The starting design was a 72-residue minibinder with three helices, which laid its second helix across the alkyl hydroperoxide reductase AhpD of Coxiella burnetii.

Target sequence: MLQTYKDQLPDYAKDLKLNLTQVLSESPSSELSNQQITGVALAVAYATRNRQLIELIFQKAEAELDESTLQAIKAAASIMAMNNIYYRFVHLVKDSEYQRLPANLRMNIIANPGIDKKDFELYSLAVSAINGCGLCIDAHANTLIKAGFSKHSIQHVIRIAAVLNGLAQVSIIENKT

Starting binder: MRKRYTIREMRERLEELNKRVFSDPSVPEDVKDIAAEALFTHMFLSELIGDDDAEVPEVVLDLYEEVERLLQ

The two are predicted to dock like this:
């Protein structure tokens, strides 16, 4: 299915096609496991909100990841969509009084995601990148660095997000036919 | 007198508090909600401030103290 998808990509998307193969592979410079790469890819696919990309990546993820991980990925994509709005607002608004207000938002799933918290953080970083919350990106990246991930692994998460976001755009463009 | 914490000190306390709260099924869900909010409010505001030796924001301290009070 993934190879068939790649073969159907238009000529203008050739760079994205080649990039897709590289970002979904383990790399000597990155500590990300194949399961972590696939989990990040699925989280990103959800965040792009593109049905074709979600279906494509979910088929790969369903074959490779257990149910608790699949549920945690859905949770990360959903709760970060909420948090990325709220904390981008807090960061961007000129009036700093909003920093002094309690969020009054339930976030329990982040505290107990049912999987290794480091993996949940990887998904949260990737989703935050798609949604464009700079404060959230910095917070998740710093947490991962403190947890022992290298900057190359952080970059790898972002490379996955960037490539899949580009492919989600291609998917929308080409489905008009 | 209200005890004051640095961002670094509060991080440690919030991490331990959340482990205690989420490992104990007898803790009411409302208490778990406040504990989780405190932890993640601290996470995001700590990054905004960018100085672990700075005094923790009062909104974080308020949430922390509320959980501690409810756990007595």
């Amino acid at each position: 299915m993934l190879q068939t998808y790649k073969d159907q990509l238009p000529d203008y998307a050739k760079d994205l096609k080649l990039n897709l193969t590289q970002v979904l592979s383990e790399s000597p410079s990155s500590e990300l496991s194949n399961q972590q790469i696939t989990g990040v890819a699925l989280a990103v696919a959800y965040a792009t909100r593109n049905r074709q990309l979600i279906e494509l990546i979910f088929q790969k993820a369903e074959a490779e990841l257990d149910e608790s991980t699949l549920q945690a990925i859905k949770a990360a994509a959903s709760i970060m969509a909420m948090n990325n709005i709220y904390y981008r607002f807090v960061h961007l608004v000129k009036d700093s009084e909003y920093q002094r207000l309690p969020a009054n938002l339930r976030m329990n799933i982040i505290a107990n995601p049912g999987i290794d918290k480091k993996d949940f953080e990887l998904y949260s970083l990737a989703v935050s990148a798609i949604n464009g919350c700079g404060l959230c990106i910095d917070a998740h990246a710093n947490t991962l660095i403190k947890a022992g991930f290298s900057k190359h692994s952080i970059q790898h998460v972002i490379r996955i997000a960037a490539v899949l976001n580009g492919l989600a755009q291609v998917s929308i463009i080409e489905n008009k036919t | 007198m209200r005890k004051r914490y640095t961002i670094r000190e509060m991080r440690e306390r919030l991490e331990e508090l959340n482990k205690r709260v989420f490992s104990d099924p007898s803790v009411p869900e409302d208490v778990k909600d406040i504990a989780a909010e405190a932890l993640f409010t601290h996470m995001f505001l700590s990054e905004l401030i960018g100085d672990d030796d700075a005094e923790v924001p009062e909104v974080v301290l308020d949430l922390y103290e509320e959980v501690e009070r409810l756990l007595q």

Along that helix, binder Phe40, Met43, Phe44 and Leu48 formed a nonpolar stripe against target residues including Tyr87, Met107, Ile110, Leu135 and Ala139. Binder Asp33 and Glu37 held a target loop, while Glu47 lay near the target's Asp138. All structures and outcomes here were computed, not measured in an assay. Each variant was made from, and compared with, the best binder so far, called the template.

With p.Ala36Gly, binding was expected to stay level with the template. This helix 2 alanine had only grazed target Met107, Asn108 and Ala111, and glycine still brushed Asn108, so the methyl group apparently contributed little.

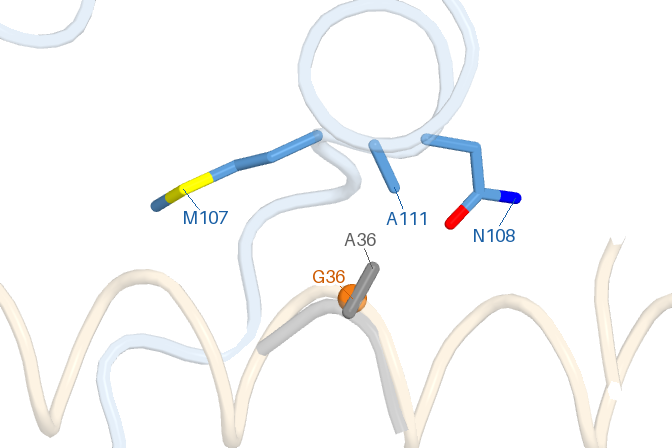
The p.Ala36Gly site, with the old side chain gray, the new residue orange, and target Met107, Asn108 and Ala111 blue. Dashes in these pictures mark polar contacts in a single prediction; the text counts only contacts that most of the models share.

The complex bearing p.Glu47Tyr was predicted to be looser. Glutamate had rested against target Asp138 and Ala139, and separating two acids might have seemed helpful. Tyrosine could not be placed reliably, however, leaving the loss unexplained.

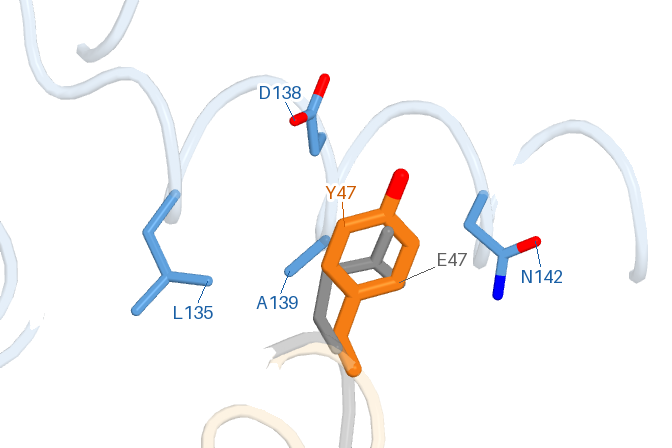
Mutation p.Glu47Tyr beside target Leu135, Asp138, Ala139 and Asn142.

For p.Arg11Gln, the prediction was no change in binding. The helix 1 arginine had sat near the target's similarly charged Lys146, whereas glutamine made no lasting contact. Any repulsion there was probably minor.

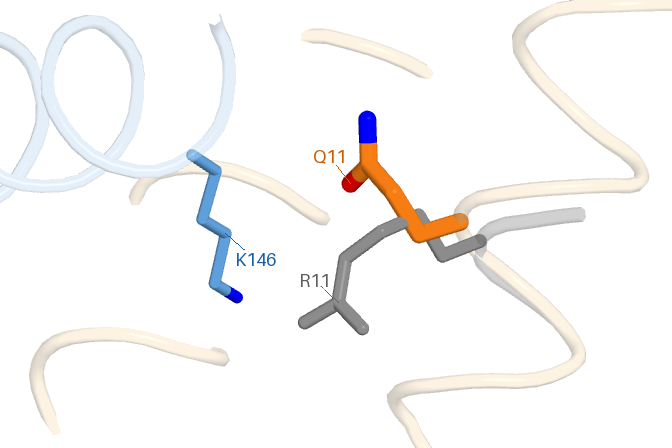
Mutation p.Arg11Gln with target Lys146.

Given p.Asp33Gln and p.Glu47Tyr, the binder was predicted to bind less strongly. Gln33 hydrogen-bonded to target Arg106 but lost aspartate's salt bridge to it and the bond to Asn108, while binder Asp30 took up the bridge. Tyr47 left target Asp138 and hydrogen-bonded to Asn142. The loss fitted tyrosine's earlier result, though Gln33 may have contributed.

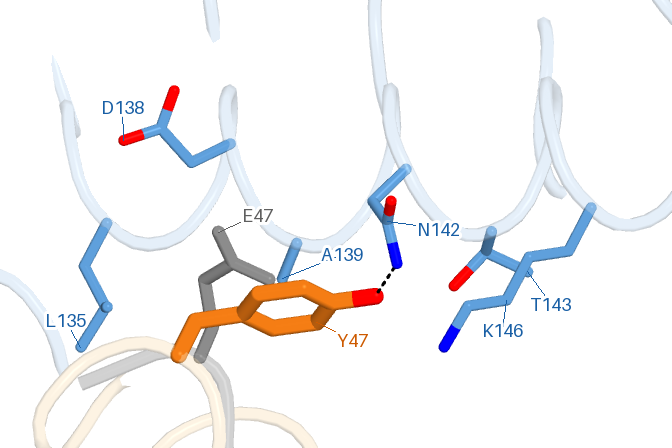
Mutation p.Glu47Tyr among target Asp138, Ala139, Asn142 and their neighbours.

Once p.Glu47Lys was introduced, binding was expected to decrease. Lysine lay against target Asp138, Ala139 and Asn142, replacing a like-charge pair with opposite charges, while binder Met43 lost touch with target His140. The contacts offered no clear cause, but charge matching alone was evidently a poor guide here.

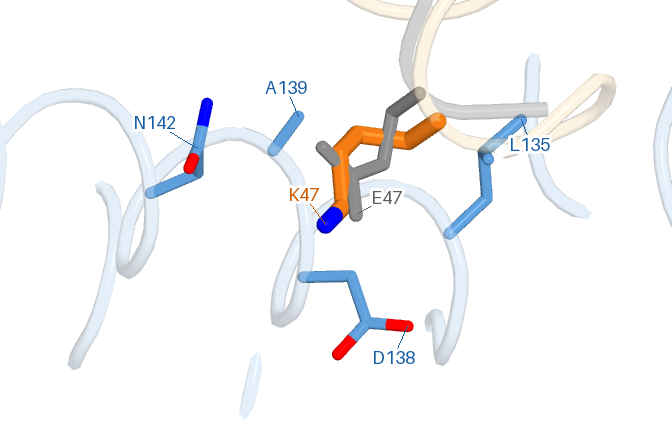
Mutation p.Glu47Lys beside target Leu135, Asp138, Ala139 and Asn142.

The modelled complex bearing p.Asp33Trp and p.Ala36Phe was about as tight as the template's. Trp33 exchanged aspartate's polar bonds for contact with target Asn104, Leu105 and Arg106, and Phe36 settled against target Met107, Ile110 and Ala111. Both rings found room, with no net benefit.

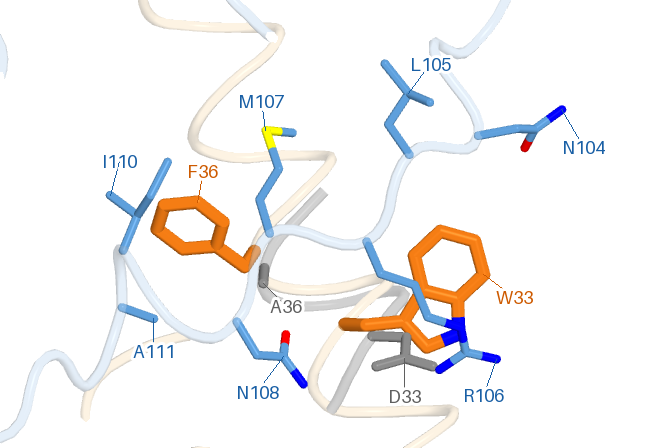
Mutations p.Asp33Trp and p.Ala36Phe along target Asn104 to Asn108, Ile110 and Ala111.

For p.Ala36Ser with p.Phe40Tyr, the forecast was unchanged binding. Ser36 hydrogen-bonded to target Asn108, and Tyr40 bonded to the backbone of target Ile110 while losing Met107. New hydrogen bonds often only repay the cost of taking polar groups out of water, as may have happened here.

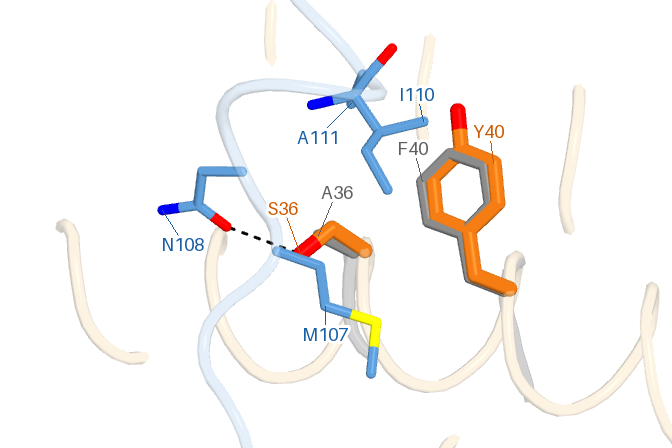
Mutations p.Ala36Ser and p.Phe40Tyr with target Met107, Asn108, Ile110 and Ala111.

Carrying p.Leu48Pro, the binder was expected to hold the target less strongly. Leucine had reached target His91, Gln99 and Leu135; proline met Leu135, Asp138 and Ala139, and binder Met43 lost target Ala139 and His140. Proline lacks the backbone hydrogen that a helix uses, so it plausibly disturbed the end of helix 2.

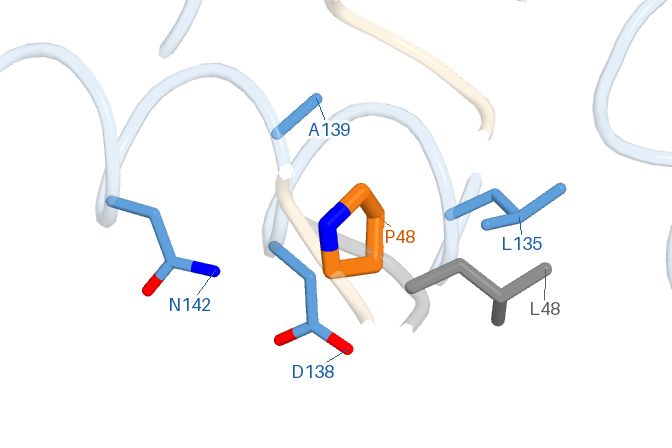
Mutation p.Leu48Pro, with the old binder laid onto the new pose, near target Leu135, Asp138, Ala139 and Asn142.

With p.Phe22Trp and p.Glu47Trp, predicted binding fell. Phe22, on helix 1, had leaned on target Asn108 and Ala111, and Glu47 on target Asp138 and Ala139. The placement of both tryptophans was uncertain, and neither could be blamed separately.

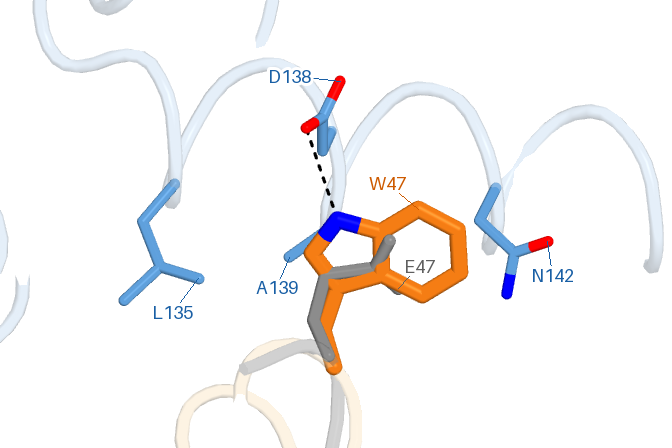
Mutation p.Glu47Trp near target Leu135, Asp138, Ala139 and Asn142.

The complex bearing p.Glu37Trp and p.Met43Thr was predicted to be far looser. Glu37 had hydrogen-bonded to the backbone of target Ala103 and Asn104, and Met43 had covered target Ala139 and His140. Neither replacement had a dependable position, but removing two anchors at once was a plausible cause.

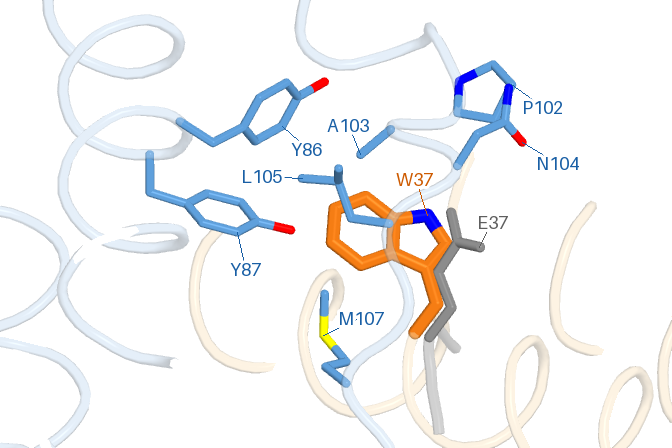
Mutation p.Glu37Trp with target Tyr86, Tyr87 and the loop around Ala103.

For p.Asp33Ser, the prediction was a better binder, and it became the template. Serine stayed against target Arg106 and made a backbone hydrogen bond with Asn108, while the salt bridge to Arg106 passed to binder Asp30. That handover had also occurred in the Gln33 and Trp33 variants, so it did not guarantee a gain; serine's small size may have suited the loop.

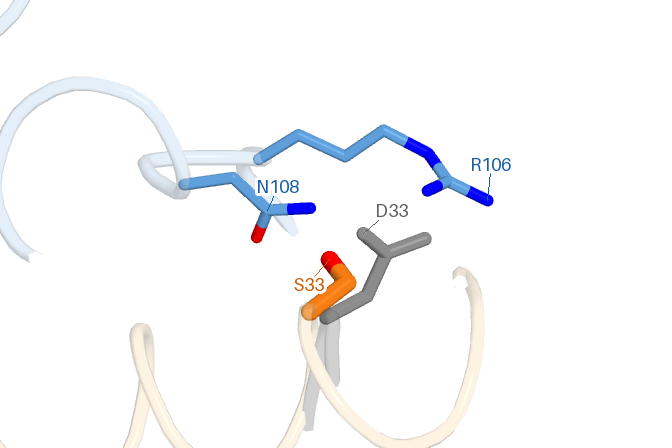
Mutation p.Asp33Ser beside target Arg106 and Asn108.

Given p.Thr41Trp and p.Phe44Val, the binder was predicted to bind more strongly, and both mutations were kept. Thr41, in the middle of helix 2, had scarcely reached target Tyr87. Tryptophan hydrogen-bonded to it and spread across target Tyr86, Tyr87, Val90 and Gln99. The smaller Val44 touched target Tyr87 and Leu135 but gave up Cys136 and Ala139, while binder Phe40 gained target Met80 and Asn83. Filling the aromatic patch looked useful, although neither mutation was tested alone.

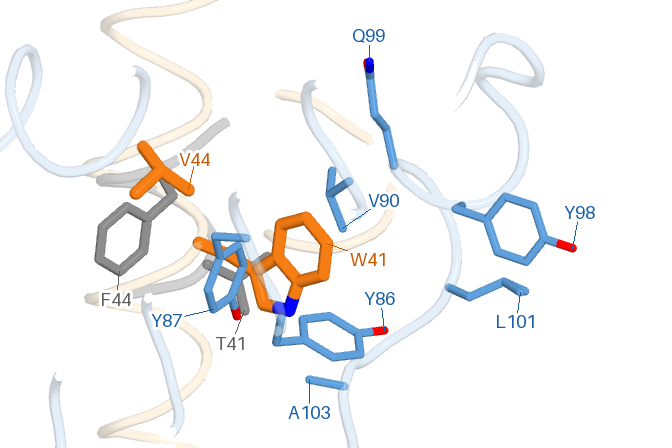
Mutations p.Thr41Trp and p.Phe44Val with target Tyr86, Tyr87, Val90, Gln99 and nearby residues.

Once p.Phe22Leu and p.Phe40Tyr were introduced, binding was expected to stay level, and the template stood. Leu22 retained target Ala111 and Asn112 but lost Asn108. Tyr40 kept phenylalanine's neighbours and added a hydrogen bond to target His140. The two effects were either small or offsetting.

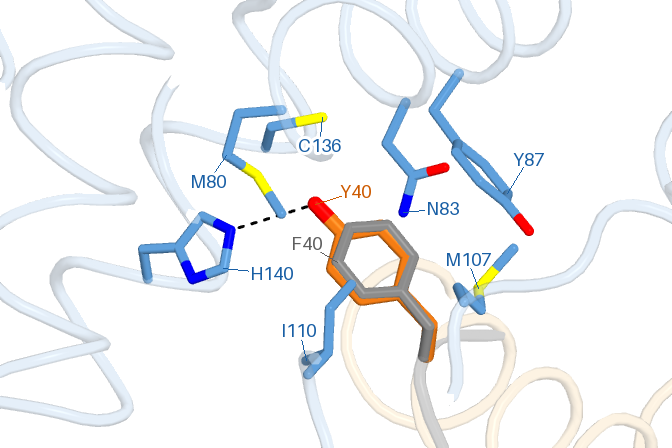
Mutation p.Phe40Tyr among target Met80, Asn83, Tyr87, Met107, Ile110 and His140.

The modelled complex bearing p.Met43Gln and p.Val59Met was slightly tighter, and the pair was carried forward. Gln43 kept target Ala139 and traded contact with His140 for hydrogen bonds to Glu121 and Thr143, polar partners suited to an amide. On helix 3, Met59 touched target Arg100 and Pro102 as valine had. The new bonds could explain the small gain, but their share was not isolated.

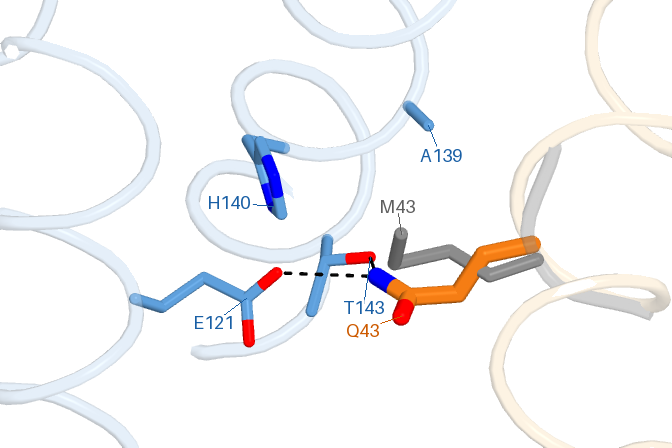
Mutation p.Met43Gln with target Glu121, Ala139, His140 and Thr143.

For p.Asn18Leu with p.Glu47Asn, the forecast was a worse binder. Position 18, on helix 1, still only skimmed target Ala111, and Asn47 preserved glutamate's contacts, including a hydrogen bond to target Asn142. Binder Gln43, however, lost its bonds to target Glu121 and Thr143, suggesting an indirect cost.

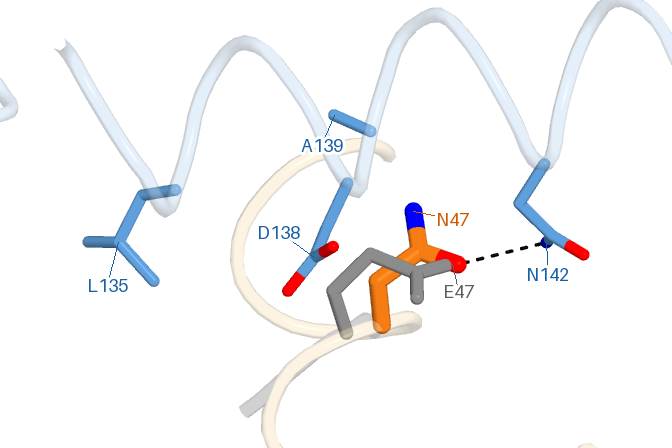
Mutation p.Glu47Asn beside target Leu135, Asp138, Ala139 and Asn142.

Carrying p.Tyr5Leu and p.Glu37Gln, the binder was expected to bind less strongly. Its loop position 5 made no stable target contact either way. Gln37 bonded to the backbone of target Asn104 and Leu105 instead of Ala103 and Asn104, and left Pro102. A carboxylate, able to accept hydrogen bonds on both oxygens, may have matched this loop better, though an effect of Leu5 remained possible.

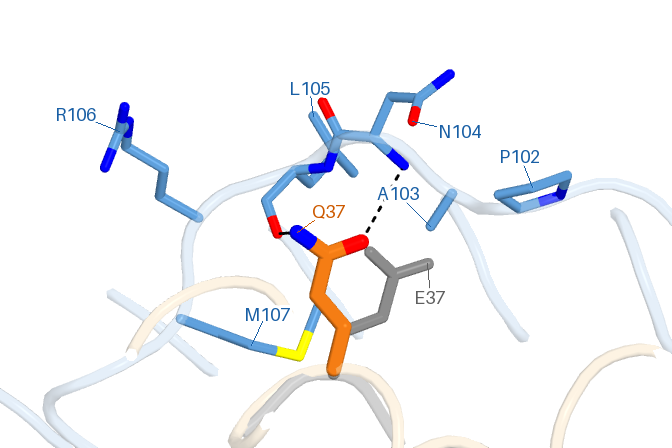
Mutation p.Glu37Gln along the target loop from Pro102 to Met107.

With p.Val44Met, binding was expected to increase, and this variant became the template. Methionine kept valine's contacts with target Tyr87 and Leu135 and recovered Cys136 and Ala139, which the original phenylalanine had reached. Its long, flexible side chain probably filled space that valine had left empty.

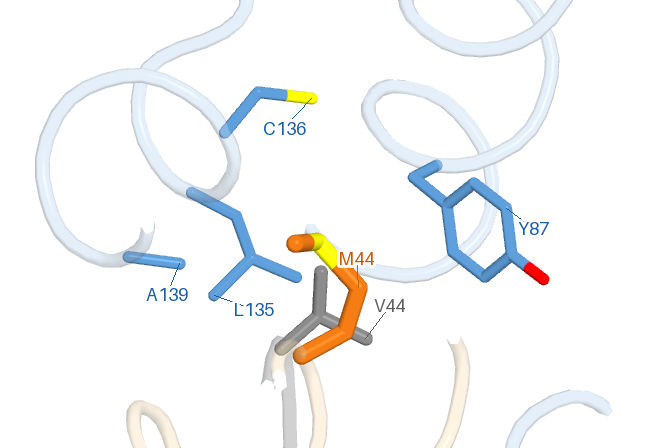
Mutation p.Val44Met among target Tyr87, Leu135, Cys136 and Ala139.

The complex bearing p.Arg11Thr and p.Gln43Val was predicted to be far looser. Thr11 removed the positive charge near target Lys146 and found no partner. Val43 lost the hydrogen bonds to target Glu121 and Thr143, and binder Glu37 let go of target Ala103. Since replacing Arg11 had earlier been neutral, the short, branched valine was the likelier cause.

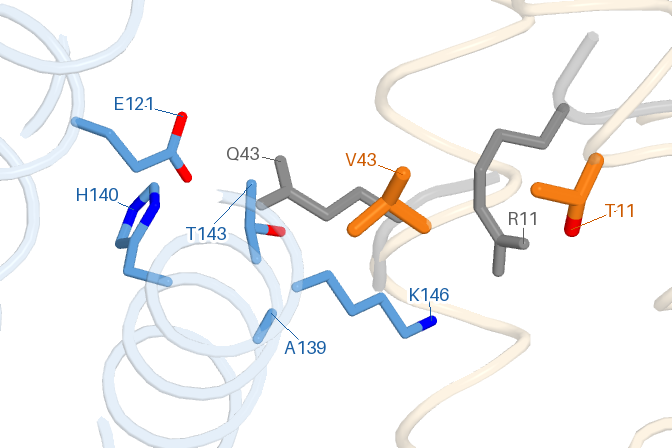
Mutations p.Gln43Val and p.Arg11Thr with target Glu121, Ala139, His140, Thr143 and Lys146.

The best design therefore carried p.Asp33Ser, p.Thr41Trp, p.Met43Gln, p.Phe44Met and p.Val59Met. It was predicted to bind far better than the starting design, with a confidently modelled interface.

Final binder: MRKRYTIREMRERLEELNKRVFSDPSVPEDVKSIAAEALFWHQMLSELIGDDDAEVPEMVLDLYEEVERLLQ

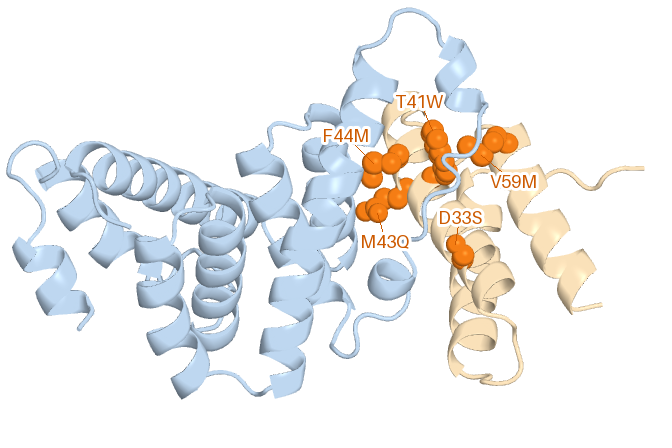
The final complex, with the target pale blue, the binder pale orange and side chains that differ from the start as orange spheres.

Overall, the predictions favored a helix 2 with a large, nonpolar centre: an aromatic ring at 40 against target Met107 and Ile110, tryptophan at 41 over target Tyr86, Tyr87 and Val90, and methionine rather than valine at 44, reaching target Cys136 and Ala139. Around it they favored polar residues: serine at 33 by target Arg106 and Asn108, glutamate at 37 on the target loop's backbone, glutamine at 43 reaching target Glu121 and Thr143, and glutamate at 47 despite the neighbouring acid. Binder Met59 added support at target Pro102, although the evidence for positions 37, 40, 41, 43 and 59 came only from paired mutations.

Binder positions 11 and 36 tolerated change without reward. The changes to avoid, judging by these predictions, were proline at 48, the tested replacements for Glu47 and, less certainly, losing Glu37 or putting a short, branched side chain at 43.